# Fitting a minibinder to a YgiT-type zinc finger

How do you grip a surface that water already suits so well? Our site, on a YgiT-type zinc finger protein from a Deltaproteobacteria bacterium, mixes exposed backbone, acidic side chains and glutamines with a few nonpolar groups. A binder must repay each polar group it buries for the water it displaces.

The target sequence: MKTMPGKCSQCGSRTYSGRTTMQTDLIEIQNIPCTVCQECGEEQIGQRVQKNIDKLLERAGKGKLKTRVVVM

The starting binder, 92 residues long: SARAVRRFRRWFRRNGSRRIRRALRELIAEARRRLAAGLPADVRREVEEGNTRFTVDARGDEVRPTSFRYRNGNWSQRRFDLSLDDLEAVVN

Computed backbone of the complex, before any changes:
């Protein structure tokens, strides 16, 4: 069963808008927009935000970021 | 908190594979050994299974399991903030 918009992929409960932090080997990315499940706490990051994170990780991997903490 | 423990117990019941359970037991044992010896007790374990990456970081008696998953073009994660005692009670 596919995940419905606004619903948690794990339990199907309602989600709400929130912010999260992603830790990687190269950088910590703070203040990431996400949705959070009311019941289980699963955080889902949308594709537009995901693309921005991918660009940050690519730049970090090429040594083009001067900080280890990035706030979105 | 009791909520964090309850959420992790539910997650672990559904997702605690043999490899994840082993990684958690190894992390607990090492963290306990370092604490008893008065050493820095920063311990990390990682397990990759399919489209999921599970990491657990211990820093003293604070433990942070995290599950990352990539599915259908989306990232999702589940983060927990537990004590070492609470983690051990769930795993054992």
């Amino acid at each position: 069963m596919k995940t419905m918009p606004g619903k948690c992929s794990q339990c199907g409960s309602r989600t709400y808008s929130g912010r999260t932090t992603m830790q990687t080997d190269l950088i910590e990315i703070q203040n990431i927009p996400c949705t959070v499940c009311q019941e289980c706490g699963e955080e889902q990051i949308g594709q537009r935000v995901q693309k921005n994170i991918d660009k940050l990780l690519e730049r970090a991997g090429k040594g083009k970021l001067k900080t280890r903490v990035v706030v979105m | 908190s009791a909520r964090a423990v309850r959420r992790f117990r539910r997650w672990f019941r559904r997702n605690g594979s043999r490899r994840i359970r082993r990684a958690l037991r190894e992390l607990i044992a090492e963290a306990r050994r370092r604490l008893a010896a008065g050493l820095p007790a920063d311990v990390r374990r990682e397990v990759e299974e399919g489209n999921t990456r599970f990491t657990v970081d211990a820093r003293g008696d604070e433990v942070r399991p995290t599950s990352f998953r990539y599915r259908n073009g989306n990232w999702s994660q589940r983060r927990f903030d537990l004590s070492l005692d609470d983690l051990e009670a769930v795993v054992n």

All structures here are computed, so every effect on binding is a prediction and not a measurement. Each step changes the binder, starting from the running best, the best design found so far.

## 1. T55L

Relative to the starting design, is the T55L variant a tighter or a looser binder?

Result: Far looser, by prediction. Binder Thr55, on strand 2, has no steady target contact, and the variant cannot be placed reliably. The contacts do not explain this loss, and we keep the starting design.

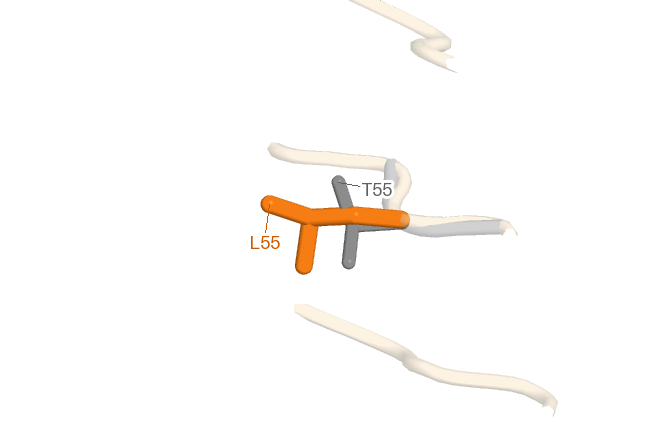
T55L laid onto the earlier pose, with the old side chain gray and the new orange; target residues, blue in close-ups, are too distant to appear. Throughout, dashed lines are the polar contacts of just the one model drawn; the discussion ignores those that don't recur across predictions.

## 2. G73S and R79E

Would the variant with G73S and R79E bind better or worse than the running best?

Result: Much worse, as modeled, with no dependable pose. Binder Gly73 grazes target Gln47, while binder Arg79 forms a salt bridge with target Glu43. Glutamate would plausibly repel that acid, but we cannot divide the blame. Both changes are dropped.

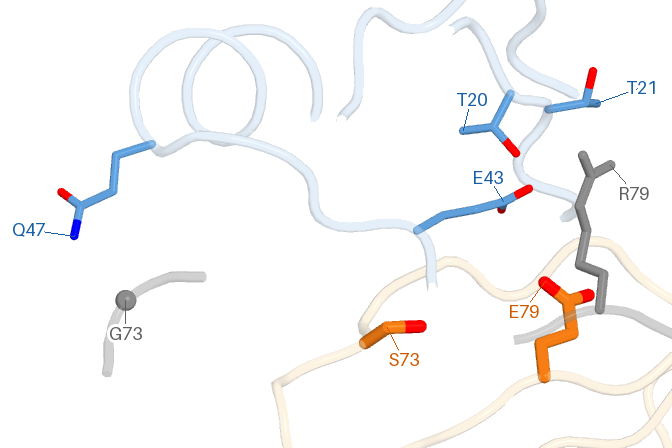
G73S and R79E laid onto the earlier pose, beside target Thr20, Thr21, Glu43 and Gln47.

## 3. R14K and N74T

Would R14K with N74T likely compromise the binder's hold?

Result: Unlikely; the predicted hold stays about the same. On binder helix 1, Arg14 has no steady partner and lysine only brushes target Gln10. On strand 4, both Asn74 and threonine merely skim target Ile45. These positions seem peripheral, and the running best stands.

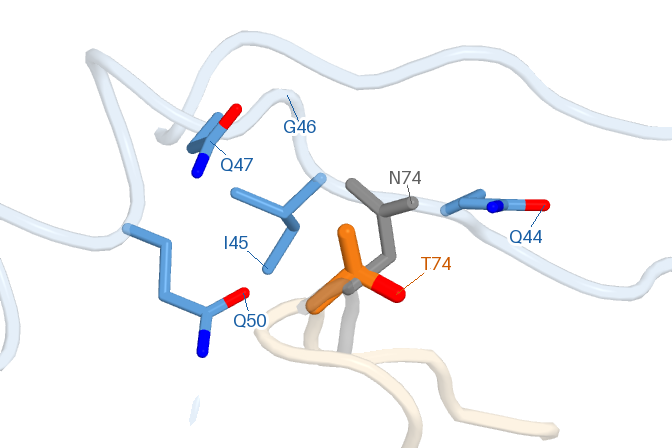
N74T near target Ile45, Gly46 and Gln47.

## 4. R69E

Is the effect of R69E on affinity enhancing, neutral or detrimental?

Result: Detrimental, by prediction. Binder Arg69, on strand 3, only just reaches target Gln10, and the variant's placement is uncertain. A new negative charge may sit badly near target Glu42, so arginine stays.

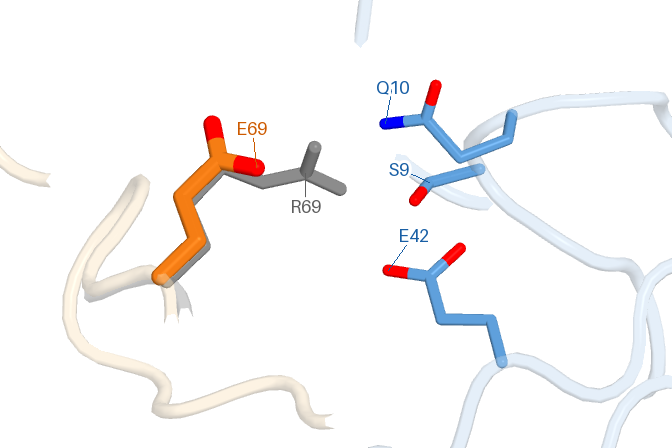
R69E with target Ser9, Gln10 and Glu42.

## 5. R79I

Would you expect R79I to help this binder engage the target?

Result: No, it is expected to hinder engagement severely. On binder strand 4, Arg79 lies against target Thr20, hydrogen-bonds to it and pairs with target Glu43. Isoleucine can supply neither polar interaction and yields no trustworthy pose. Losing arginine appears costly even without reversing its charge, and we keep it.

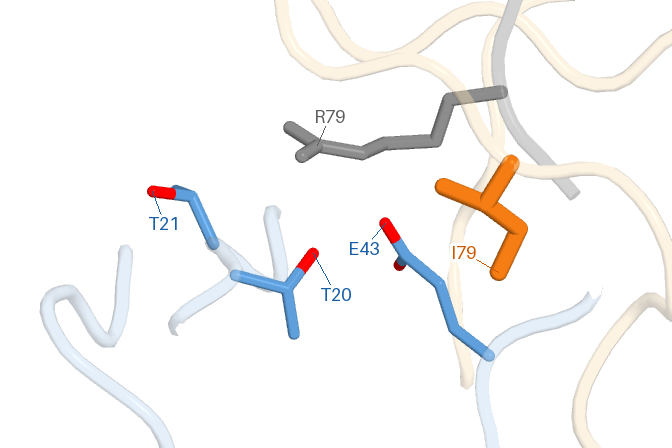
R79I beside target Thr20, Thr21 and Glu43.

## 6. R7I

Would R7I make the binder better?

Result: Probably not; predicted binding is worse. From binder helix 1, Arg7 hydrogen-bonds to the backbone of target Gln38 and Glu39 and rests on target Cys40. Isoleucine has no side-chain donor for that loop, which may be why no clear pose emerges. The change is discarded.

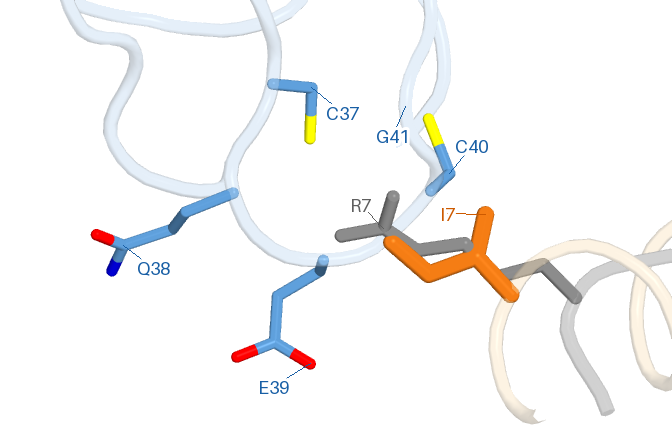
R7I facing target Gln38, Glu39 and Cys40.

## 7. G73Q and W75V

Relative to the running best, do G73Q and W75V give a tighter or a looser binder?

Result: Much looser in the model, with no settled placement. Binder Trp75, on strand 4, packs against target Ile45 and Gln50, pairing backbones with the first and hydrogen-bonding to the second. Valine may be too short to cover them, though replacing the loop glycine could also be responsible. Neither change is kept.

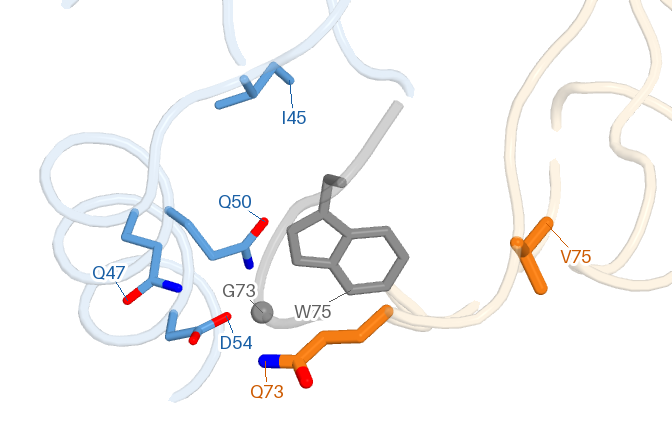
G73Q and W75V laid onto the earlier pose, near target Ile45, Gln47, Gln50 and Asp54.

## 8. R7K

Would the R7K variant bind better or worse than the running best?

Result: Worse, by prediction, and its pose is uncertain. Lysine preserves the charge of binder Arg7, but its single amine is less able than a broad guanidinium to bridge the backbone of target Gln38 and Glu39. Charge alone seems insufficient, so Arg7 remains.

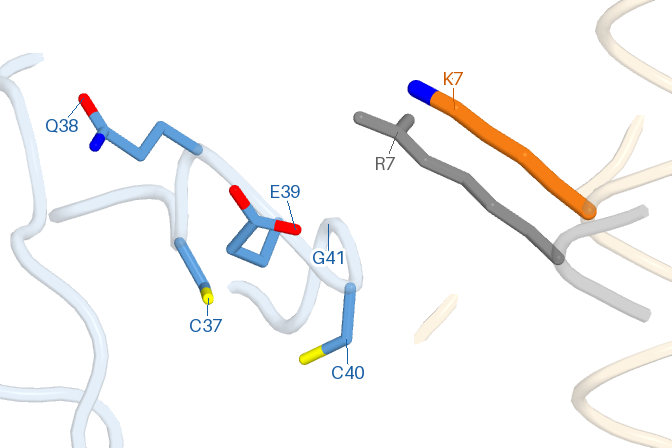
R7K beside target Gln38, Glu39 and Cys40.

## 9. G73T

Would G73T likely compromise the hold on the target?

Result: Yes, the predicted hold weakens greatly. Binder Gly73 hardly meets target Gln47, yet threonine leaves no reliable pose. Perhaps this loop needs backbone angles that glycine adopts most easily, which would also fit the serine and glutamine variants. Glycine stays.

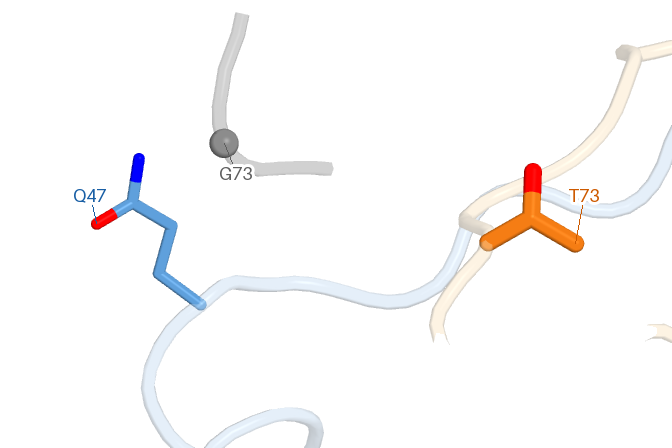
G73T laid onto the earlier pose, next to target Gln47.

## 10. F68Q

How would you classify F68Q for affinity: enhancing, neutral or detrimental?

Result: Strongly enhancing, as computed. On binder strand 3, Phe68 leans on target Met22, whereas glutamine hydrogen-bonds to the backbone of target Gln23. Elsewhere, binder Trp75 loses a hydrogen bond to target Gln50, and binder Ser76 stops packing against target Glu42. Satisfying exposed backbone apparently outweighs these losses. F68Q enters the running best.

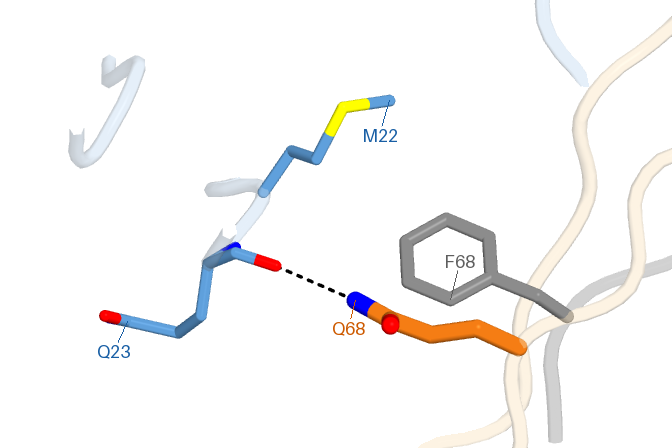
F68Q with target Met22 and Gln23.

## 11. R7E

Would you expect R7E to help engagement?

Result: No, predicted engagement falls sharply. The bonds from binder Arg7 to the target loop vanish, leaving glutamate just brushing target Glu39, a like charge. Binder Arg78 also loses its packing and salt bridge with target Glu42. A new hydrogen bond from binder Arg69 to target Gln10 apparently cannot compensate, and the change is dropped.

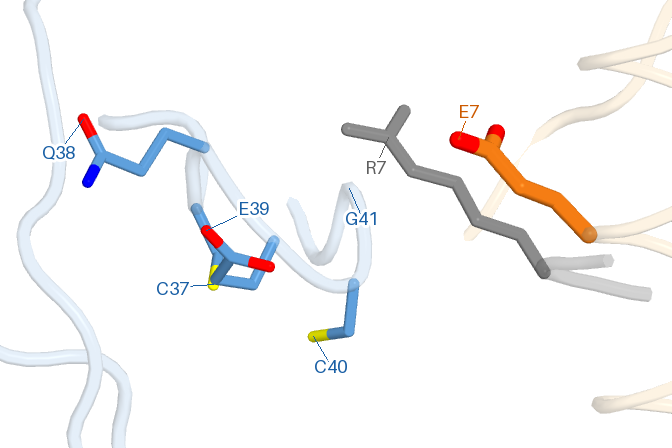
R7E near target Gln38, Glu39 and Cys40.

## 12. Q77R and R79H

Would Q77R with R79H make the binder better?

Result: Probably not; modeled binding is far worse, with no credible pose. On binder strand 4, Gln77 hydrogen-bonds to target Thr20, Glu43 and the Thr21 backbone, and also pairs backbones with Glu43. Arginine may not fit that network, while the shorter, mostly neutral histidine probably forfeits the salt bridge of binder Arg79. Either could matter, and neither is kept.

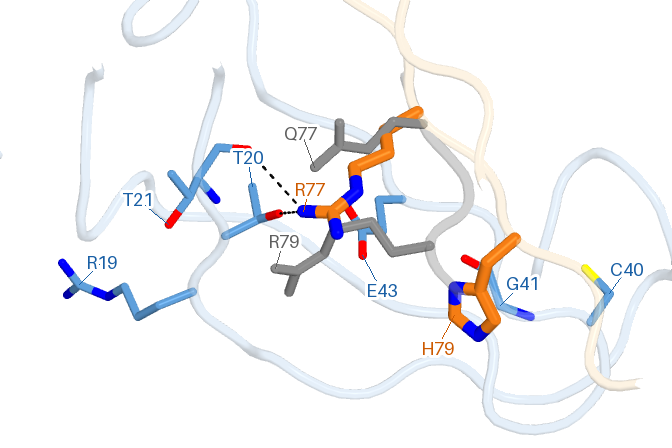
Q77R and R79H among target Thr20, Thr21 and Glu43.

## 13. E46I and W75L

Is the variant with E46I and W75L tighter or looser than the running best?

Result: Tighter, by prediction. Binder Trp75 by now rests on target Met22 and Gln50. Leucine keeps these contacts and the backbone hydrogen bonds, and adds packing with target Ile45. On binder strand 1, Glu46 has no steady partner, and isoleucine lightly touches target Asp25. Binder residues 76 to 78 each shed a packing contact.

A snugger nonpolar fit could explain the gain, as could removing an acid near target Asp25. We cannot separate them, and both changes go forward.

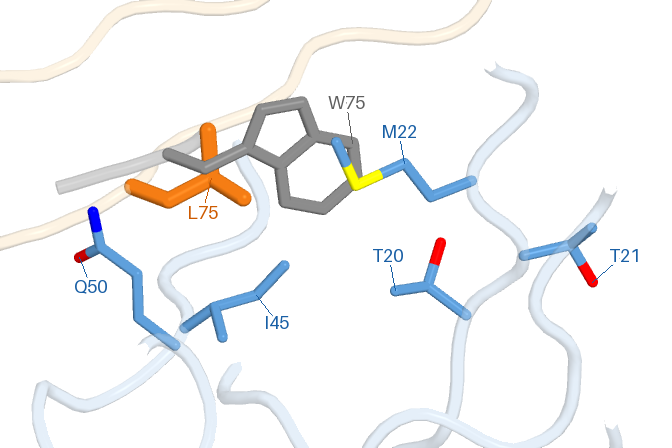
W75L among target Met22, Ile45 and Gln50.

## 14. R3K

Would the R3K variant bind better or worse than the running best?

Result: Neither; predicted binding is about the same. Binder Arg3, on helix 1, hydrogen-bonds to the backbone of target Gln38, which lysine scarcely reaches. That bond seems dispensable, perhaps because binder Arg7 already serves this loop. The running best is unchanged.

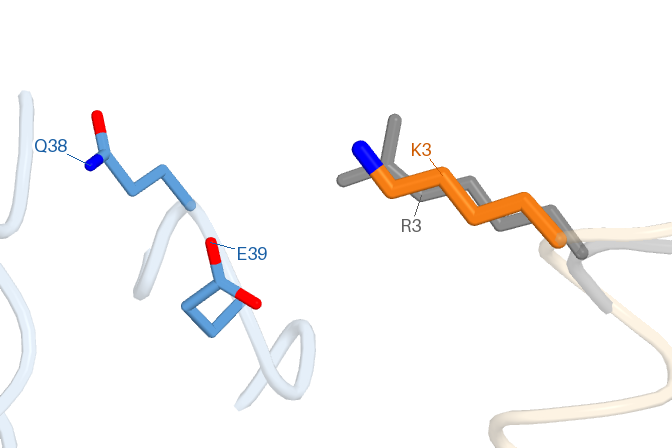
R3K beside target Gln38 and Glu39.

## 15. S76P

Would S76P likely compromise the binder's hold?

Result: Yes, a large loss is predicted. Binder Ser76 sits against target Glu42, between two strand 4 residues that pair with the target's backbone. Proline lacks an amide hydrogen and restricts the chain, so it probably distorts this strand. The variant has no convincing placement and is set aside.

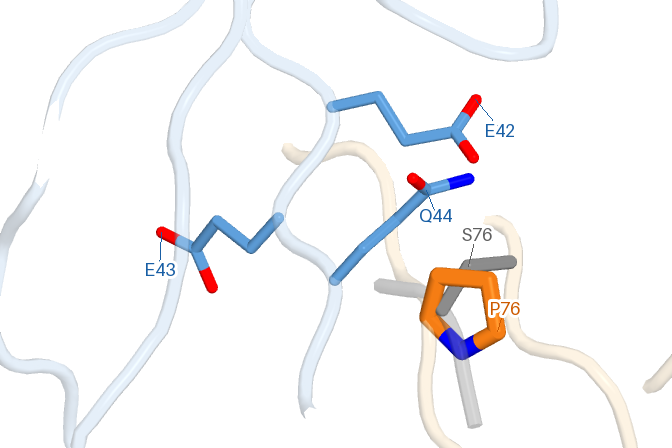
S76P alongside target Glu42, Glu43 and Gln44.

## 16. T55L

On the present running best, is T55L enhancing, neutral or detrimental?

Result: Enhancing, in the model. Binder Thr55 still lacks a steady contact, but leucine reaches from strand 2 to pack against target Gln23 and Thr24. Binder Arg44 gains a hydrogen bond to the backbone of target Thr24, and binder Arg78 regains packing with target Gly41. We keep the change.

Why the reversal from step 1? The binder now carries F68Q, E46I and W75L, which may seat its sheet where leucine can be useful, though we cannot say which of them matters.

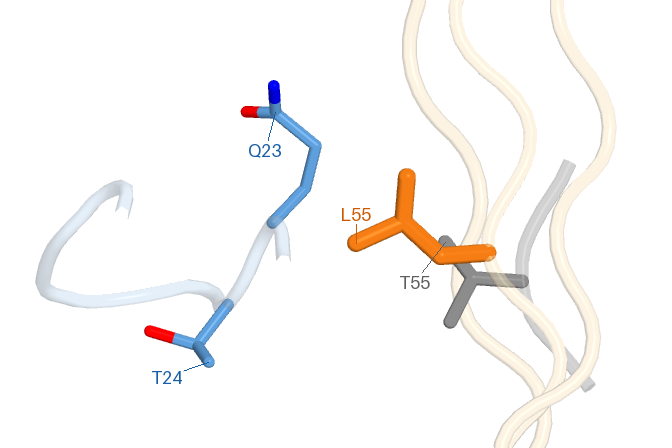
T55L with target Gln23 and Thr24.

## 17. Y70H and R78T

Would you expect Y70H with R78T to help the binder engage?

Result: No, the pair is predicted to hinder it. Binder Tyr70, on strand 3, lies against target Gln50, a contact histidine loses. Binder Arg78, on strand 4, stretches over target Cys40, Gly41 and Glu42 and forms a salt bridge with the last; threonine only grazes them. Either loss may count, although binder Ser76 gains packing with target Glu42. Both changes are dropped.

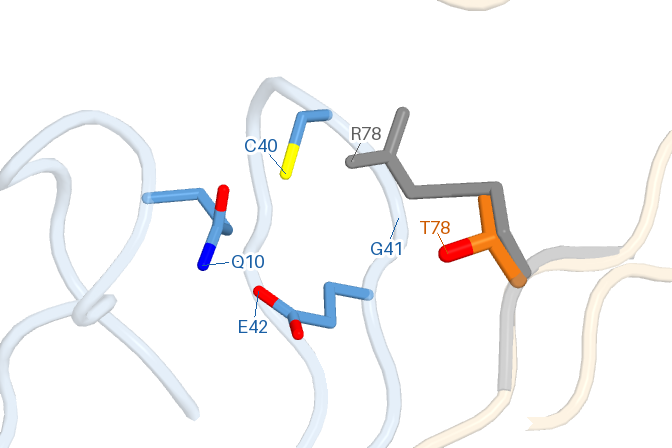
R78T near target Gln10, Cys40, Gly41 and Glu42.

## 18. Y70K

Would Y70K make the binder better?

Result: Probably not; computed binding is far worse, and the pose is unresolved. The ring of binder Tyr70 offers target Gln50 a broad face, which flexible lysine, like the smaller histidine, may fail to reproduce. Tyrosine stays.

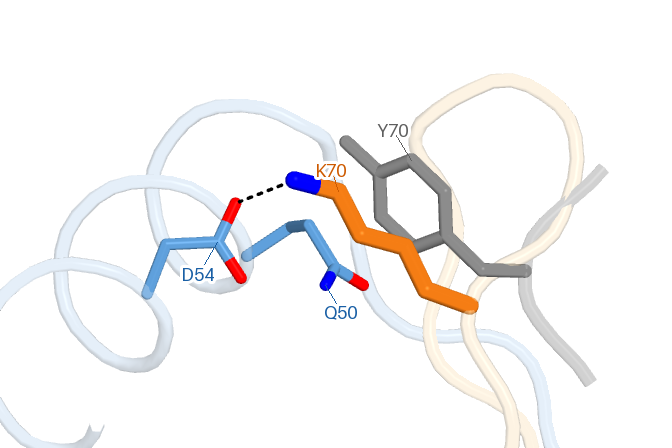
Y70K beside target Gln50 and Asp54.

## What does this target want?

The overall best design carries E46I, T55L, F68Q and W75L. It is predicted to bind far better than the start, through a confidently modeled interface.

Its sequence: SARAVRRFRRWFRRNGSRRIRRALRELIAEARRRLAAGLPADVRRIVEEGNTRFLVDARGDEVRPTSQRYRNGNLSQRRFDLSLDDLEAVVN

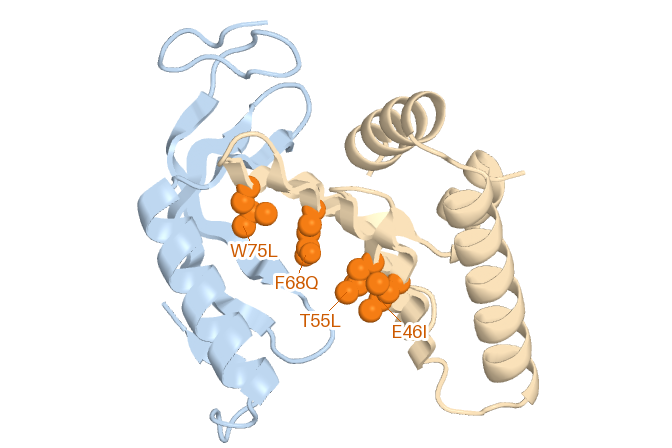
The final complex, with the target pale blue, the binder pale orange and the side chains that differ from the start as orange spheres.

The predictions favor a binder strand that pairs with the backbone of target Glu43 and Ile45. Along it, they favor nonpolar Leu75 against target Met22, Ile45 and Gln50, hydrogen-bonding Ser76 and Gln77, and long, positive Arg78 and Arg79 for target Glu42 and Glu43.

Around that strand, they favor side chains that satisfy the target's backbone: binder Gln68 for target Gln23, and binder Arg7 for target Gln38 and Glu39. Packing comes from the binder's aromatic Tyr70 and, once the other changes are present, Leu55. In the final model, target Asp25 also packs with binder Ile46 and forms a salt bridge with binder Arg53, though neither position is tested alone.

The predictions argue against acids at binder positions 7 and 69, proline in the pairing strand, and replacing the binder's Arg7, Tyr70, Gly73 or Arg79. They also warn against judging a change apart from the design that carries it.